The target was UPF0235 protein A2Y07_10815 from Planctomycetota, possibly a single domain of it.

Target sequence: MGDAVEQAGSDVIINLKIVPGSSKTAISGLLDGRLKIKIAAPPEKGKANECLIDFLAGRLGVKKNDLSVISGQTSPVKQVRACCVTVEKVRQKLGL

Starting nanobody, numbered sequentially along the chain: QVQLVETGGGLVQAGGSLRLSCAASGNISRFASMGWYRQAPGKQRELVAAISDTGRTGYADSVQGRFTISRDNAKNAVYLQMNSLTPEDTAVYFCNARDPSGRRSPGEGLYWGQGTQVTVSS

This is the structural model for those sequences.
């Protein structure tokens, strides 16, 4: 299917599948062309999204404000936009 | 109607410098991100440099340390200073920008210039 990360202009789109409620936040491979991430947060009221953004910011070496959830705010299938990075850098940082 | 217009391309000798400029025409006050792509003959278009509305930059490894991106938010303009040029930098360079209101899909709200040729002779 599609690549889990793709360059869109000056930004990278990260296609994700989220498993909330895990004991530890970690990348857990690919699922259906999406990067699967286990999230150590309950699935309520944006807690998983906050945890996801914190995790990705740390892994990519960018600020939280450089990341936004652009699709799937309340869904385990999400897209995150990372501002002003190359797709090559994102693949490297995410082990892809 | 927003159009991005690149200037500053041309022929330059290896080791030389060139400065590209790109400005938006039309009534738009800001872009969320702006950047420069290039496409060499027979190659895929690649992002070279990008800059956010707060000034944070990102570069392709191939140009890190030689190219500097900057922007003027008041003019919705973006610039690329290219130093220590080599024939490998020969390409058509494209300005791009993202409108912050493009909320529906990853590709929406992207604007592109028509490109400017940069040729670096040995």
């Amino acid at each position: 299917m599609g690549d889990a990360v793709e360059q869109a202009g000056s930004d990278v789109i990260i296609n994700l599948k989220i498993v909330p409620g895990s004991s530890k936040t970690a990348i857990s491979g690919l699922l259906d062309g999406r990067l699967k991430i286990k999230i150590a947060a309950p699935p309520e009221k944006g807690k998983a999204n906050e945890c996801l953004i914190d995790f990705l910011a740390g892994r990519l070496g960018v600020k939280k404000n450089d990341l936004s959830v652009i699709s799937g705010q309340t869904s385990p299938v999400k897209q995150v936009r990372a501002c002003c990075v190359t797709v090559e850098k994102v693949r490297q940082k995410l082990g892809l | 109607q927003v159009q991005l217009v690149e200037t500053g391309g041309g022929l330059v000798q290896a080791g030389g410098s060139l400065r590209l400029s790109c400005a938006a025409s039309g009534n738009i006050s800001r872009f969320a991100s702006m950047g420069w792509y290039r496409q060499a003959p027979g190659k895929q278009r690649e992002l070279v440099a990008a800059i956010s509305d707060t000034g944070r930059t990102g570069y392709a490894d191939s140009v890190q340390g030689r190219f500097t991106i900057s922007r003027d938010n008041a003019k919705n303009a973006v610039y690329l200073q290219m130093n220590s040029l080599t024939p490998e930098d020969t390409a058509v360079y494209f300005c791009n920008a993202r409108d912050p209101s493009g909320r529906r899909s990853p590709g929406e709200g992207l604007y592109w210039g028509q490109g400017t040729q940069v040729t670096v002779s040995s």

All structures and effects described here were computed, and none rests on a binding measurement.

The first step was Leu110→Val in the binder's CDR3, where leucine lay against target Gly9. The variant ranked worse and was dropped. Valine only grazed Gly9, and binder Trp112 lost its contact there. Because glycine has no side chain to meet a partner, valine was probably too short to reach it well.

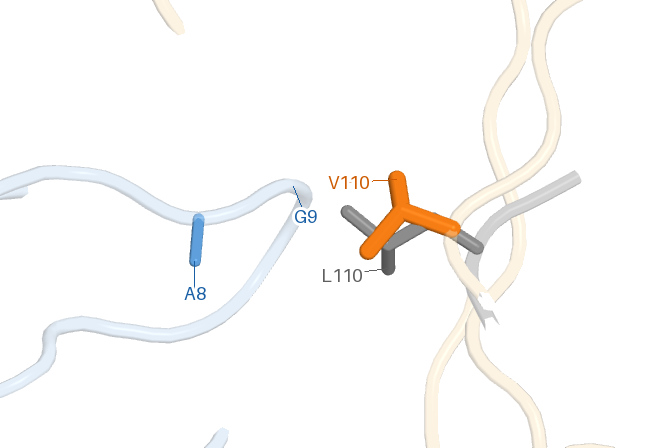
Leu110→Val near target Ala8 and Gly9, with the old side chain gray, the new one orange and target residues blue. In every panel, a dashed line is a polar contact in that particular model; the discussion ignores those that don't recur across predictions.

Arg56→Lys, in CDR2, replaced an arginine that packed and formed a salt bridge with target Asp66 and hydrogen-bonded to the target Cys83 backbone. It was predicted to bind better and became the running best. Lysine still packed against Asp66, without the salt bridge, and bonded to the target Cys84 backbone instead. Binder Asn96 gained a backbone partner in target Ser10, while Trp112 left Gly9. The slimmer cation may have fitted this site more easily.

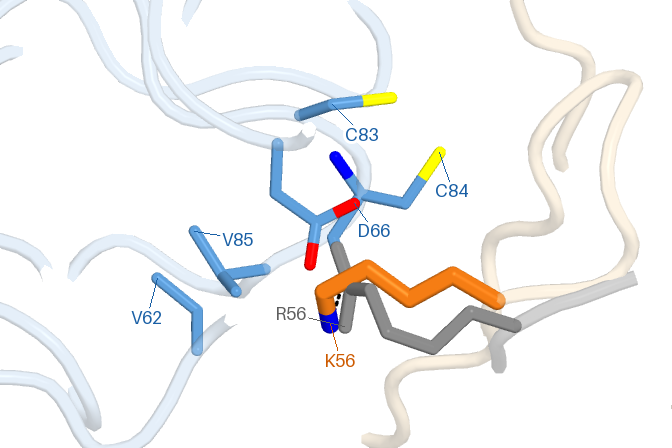
Arg56→Lys with target Asp66, Cys83 and Cys84.

Next came Gly35→Ser/Thr57→Ile/Asn96→Ser. Binder Gly35 and Asn96 hydrogen-bonded to target Ser10, Asn96 also packed against Gly9, and Thr57 brushed Cys84. The combination was inferior by the score and was discarded. Ser35 packed against Ser10 without the backbone bond, Ile57 remained marginal, and Ser96 made no lasting contact. A disturbed fit around Ser10 was a possible cause, although the substitutions were not separated.

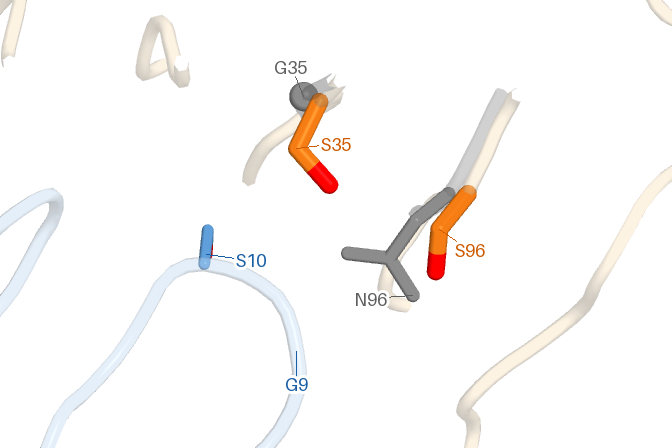
Asn96→Ser and Gly35→Ser with target Gly9 and Ser10.

Pro106→Gly removed a CDR3 ring that rested on target Ile13. It was predicted to be neutral and was not kept. Glycine made no persistent contact, suggesting that this hydrophobic patch contributed little.

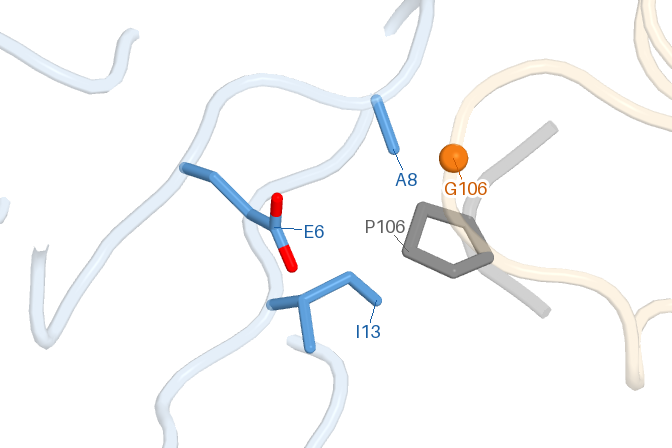
Pro106→Gly with target Glu6, Ala8 and Ile13.

Gly58→Trp altered a CDR2 residue that scarcely touched target Cys84. The variant ranked far worse and was set aside. It could not be placed on the target with confidence, plausibly because the indole had no room where glycine had been.

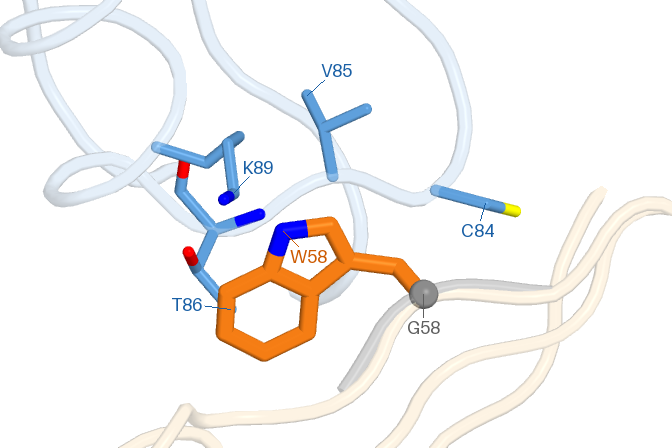
Gly58→Trp, overlaid on the earlier design's pose, with target Cys84, Val85, Thr86 and Lys89.

The following step was Ser33→Ala/Asn96→Thr/Gly107→Thr. Ser33 in CDR1 lightly touched target Ser10, Asp11 and Cys84. In CDR3, Asn96 engaged Gly9 and Ser10, while Gly107 had no regular partner. The set was superior by the score and became the running best. Ala33 stayed marginal, Thr96 merely grazed Gly9 and Ser10, and Thr107 made no stable contact. These contacts did not explain the gain, but the hydrogen bonds of Asn96 were evidently dispensable in this combination.

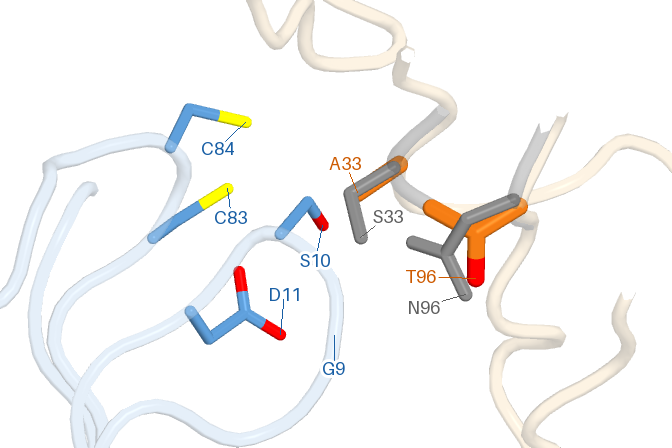
Ser33→Ala and Asn96→Thr with target Gly9, Ser10, Asp11, Cys83 and Cys84.

Ser52→Ile/Arg98→Lys/Arg104→Leu followed. Ser52 in CDR2 brushed target Cys83 and Cys84, and Arg104 in CDR3 brushed Ile70. Binder Arg98 formed a salt bridge with target Asp11 and packed against Arg81 despite their like charges. The variant was predicted to bind far worse and was dropped. Ile52 and Leu104 packed against the residues their predecessors had grazed, but Lys98 held no steady contact. Binder Ala50 left Cys84, and Lys56 exchanged its backbone bond for an Asp66 salt bridge and Cys84 packing. Loss of the flat guanidinium at 98, or crowding at 52, may have been responsible.

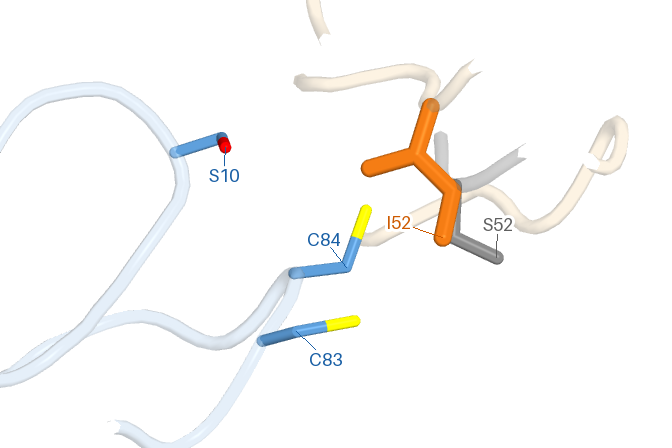
Ser52→Ile with target Ser10, Cys83 and Cys84.

Leu110→Ile returned to the leucine lying against target Gly9. It was predicted to be beneficial and was carried into the running best. Isoleucine made the same contact, so the contacts alone gave no explanation. It may have combined the reach that valine lacked with a better-fitting shape than leucine.

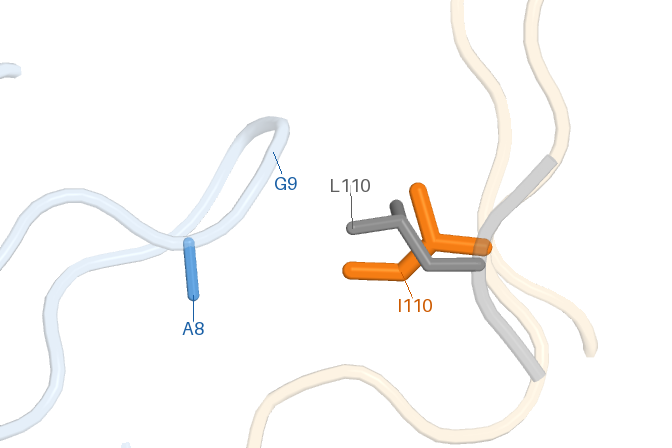
Leu110→Ile with target Ala8 and Gly9.

Arg103→Gln/Pro106→Ala/Ile110→Trp changed CDR3 residues that, respectively, grazed target Val69 and Ile70, rested on Ile13 and covered Gly9. The result ranked worse and was not retained. Gln103 and Ala106 only brushed target Arg81 and Ala8. Trp110 spread from Ala8 to Asp11, but binder Trp112, which had by then regained Gly9, lost it. The large ring may have displaced its neighbor, though its effect was not isolated.

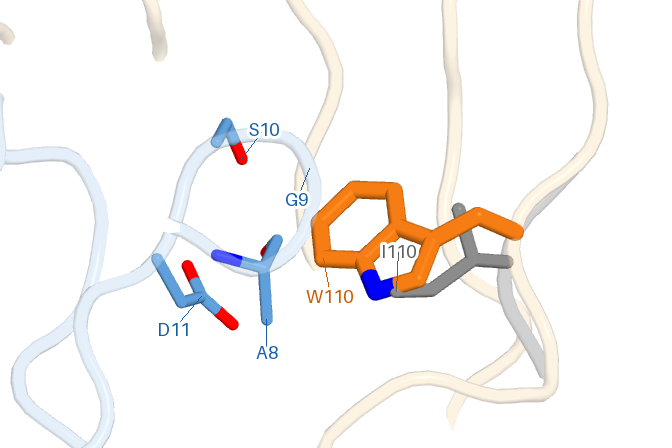
Ile110→Trp with target Ala8, Gly9, Ser10 and Asp11.

Gly58→Pro replaced the CDR2 glycine at the edge of target Cys84. It was predicted to be deleterious and was discarded. Proline packed against target Cys84 and Val85, but binder Leu47 lost Ser10, Ala50 lost Cys84, and Lys56 rearranged its contacts. The ring probably took up space or restricted the backbone in a way that unsettled the surrounding fit.

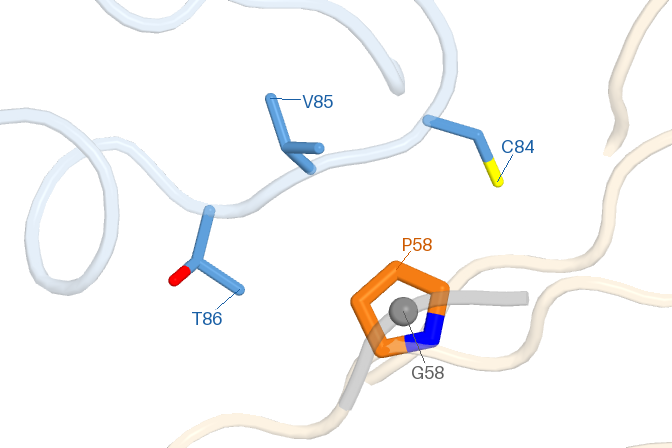
Gly58→Pro with target Cys84, Val85 and Thr86.

In Ser52→Ile/Lys56→Tyr/Arg103→Gln, the binder's serine had skimmed target Cys83 and Cys84, its lysine had engaged Asp66 and the Cys84 backbone, and its arginine had skimmed Val69 and Ile70. The variant was far inferior by the score and was dropped. No reliable binding pose emerged. Added bulk in CDR2 and loss of the cation beside Asp66 were both plausible causes.

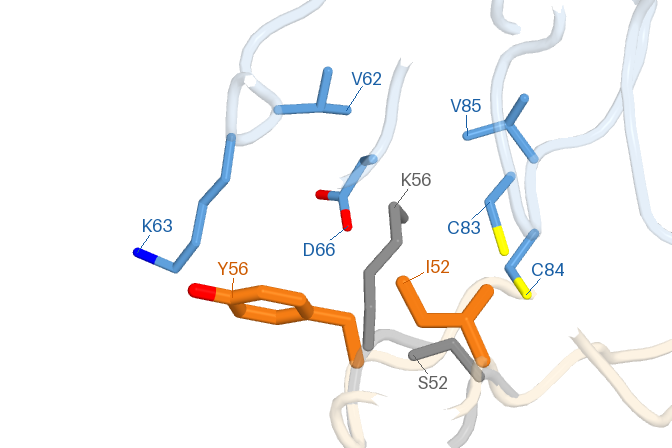
Lys56→Tyr and Ser52→Ile, overlaid on the earlier design's pose, with target Asp66, Cys83 and Cys84.

Thr57→Ile was then tested alone, at a CDR2 position in faint contact with target Cys84. It ranked about the same, leaving the running best unchanged. Isoleucine was equally peripheral, which suggested that the earlier decline with this substitution had come from its companions.

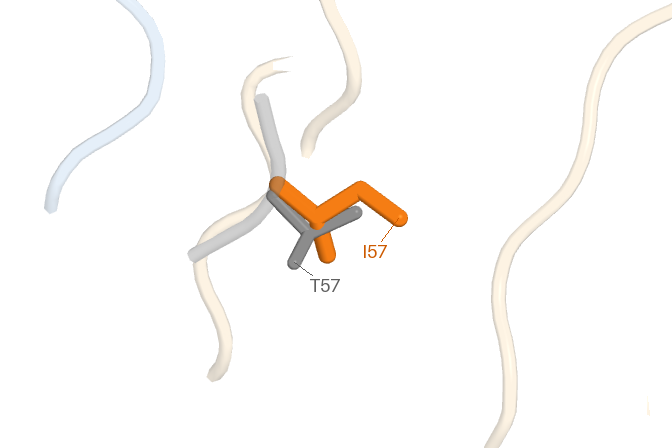
Thr57→Ile, with no target residue close enough to be drawn.

Gly58→Leu again changed the binder glycine bordering target Cys84. It was predicted to bind far worse and was not kept. Leucine packed against Ser10 and Cys84, but the pose shifted. Framework Tyr37 and Leu47 lost target Gly9 and Gln7, respectively, and binder Asp53 approached the like-charged target Asp66. Together with tryptophan and proline, this suggested that position 58 had little room for a side chain.

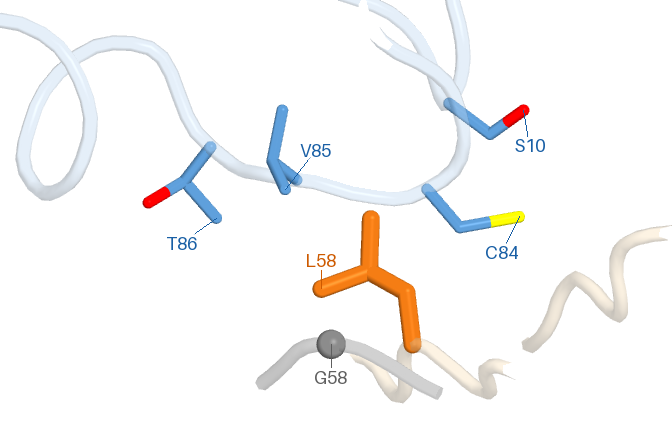
Gly58→Leu with target Ser10, Cys84, Val85 and Thr86.

Ala50→Thr/Tyr59→Ala/Ile110→Val came next. In CDR2, Ala50 packed against target Ser10 and Cys84 and Tyr59 grazed Thr86, while Ile110 covered Gly9. The set was predicted to be strongly deleterious and was discarded. Thr50 added hydrogen bonds to Ser10 and packing on Val85, and Ala59 stayed marginal. However, Val110 lost Gly9, binder Leu47 lost Ser10, and the salt bridge from binder Asp61 to target Lys89 disappeared. Valine's short reach probably contributed, as it had alone, and crowding at 50 may have added to it.

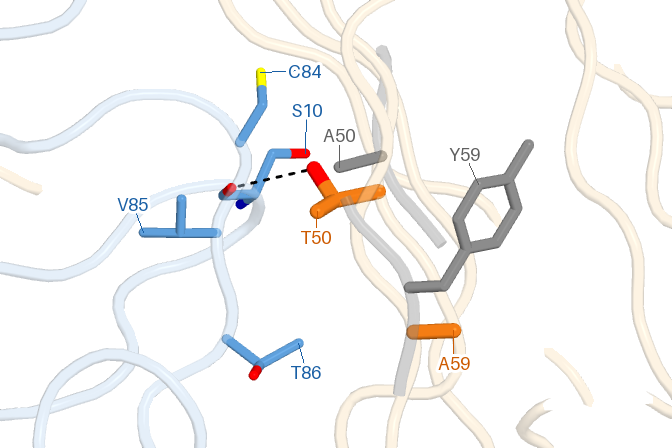
Ala50→Thr and Tyr59→Ala with target Ser10, Cys84, Val85 and Thr86.

Arg103→Asn shortened a CDR3 side chain that just reached target Val69 and Ile70. It was comparable by the score and was not adopted. Asparagine still brushed Ile70, so neither length nor charge appeared important here.

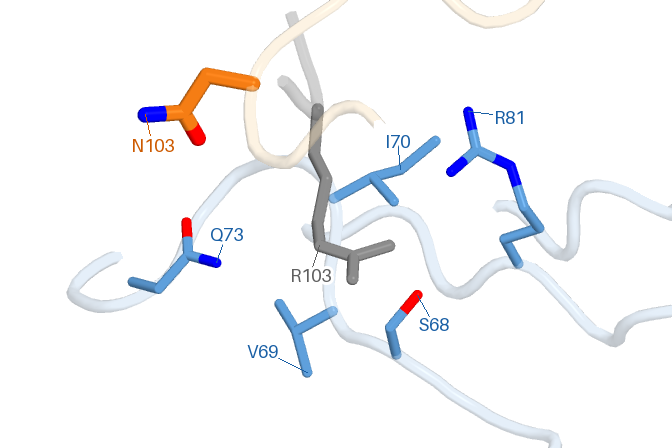
Arg103→Asn with target Val69, Ile70 and Arg81.

Lys56→Glu/Tyr59→Asn/Arg98→Thr replaced binder residues that, respectively, engaged target Asp66 and Cys84, grazed Thr86, and paired with Asp11 while lying against Arg81. The variant ranked far worse and was dropped. Glu56 formed a salt bridge with target Lys63 but sat near Asp66. Asn59 made a backbone bond to target Lys89, and Thr98 bonded to the Ser10 backbone. Binder Leu47 lost Ser10 and Trp112 lost Gly9. Repulsion from Asp66 and loss of the Asp11 pairing probably outweighed the new bonds.

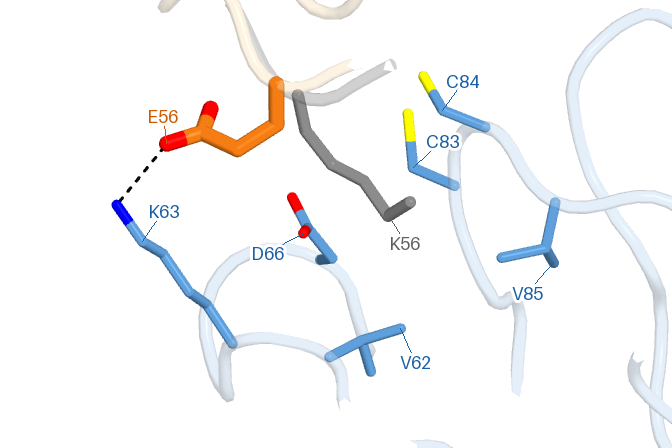
Lys56→Glu with target Lys63, Asp66, Cys83 and Cys84.

The best design overall carried Ser33→Ala/Arg56→Lys/Asn96→Thr/Gly107→Thr/Leu110→Ile. It ranked far better than the starting nanobody, and its interface was predicted with confidence.

Final sequence: QVQLVETGGGLVQAGGSLRLSCAASGNISRFAAMGWYRQAPGKQRELVAAISDTGKTGYADSVQGRFTISRDNAKNAVYLQMNSLTPEDTAVYFCTARDPSGRRSPTEGIYWGQGTQVTVSS

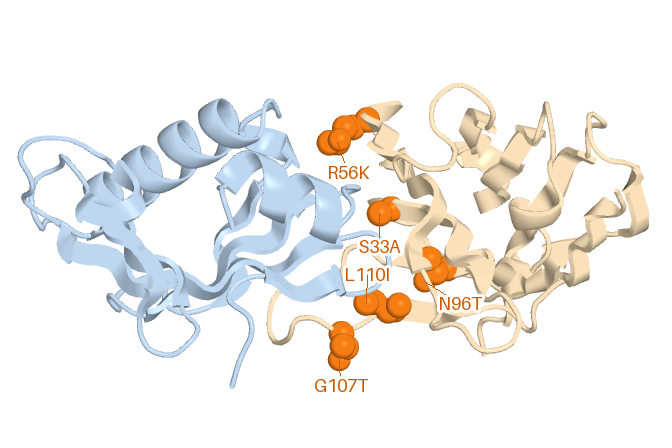
The final complex, with the target pale blue, the binder pale orange and side chains differing from the start as orange spheres.

The predictions favored a close fit around the target's Gly9–Ser10 loop and Cys84. Binder Tyr37, Trp112 and a mid-sized aliphatic residue at 110, preferably isoleucine, covered Gly9, with Tyr37 also bonding to its backbone. Binder Leu47 lay against Gln7, Ser10 and Thr86, and the small Ala50 against Ser10 and Cys84. Complementary charges surrounded this patch: binder Lys56 near target Asp66, Arg98 with Asp11, and Asp61 with Lys89. Of these, only lysine at 56 was supported by a single substitution. Binder positions 57, 103 and 106 tolerated the changes tested alone.

The predictions argued most clearly against replacing binder Gly58 or shortening residue 110 to valine. With less certainty, because the substitutions came in groups, they disfavored bulk at 50, 52 or 110, an acidic or aromatic residue at 56, and loss of Arg98. Extra contacts brought no predicted benefit when they came at the expense of the existing fit.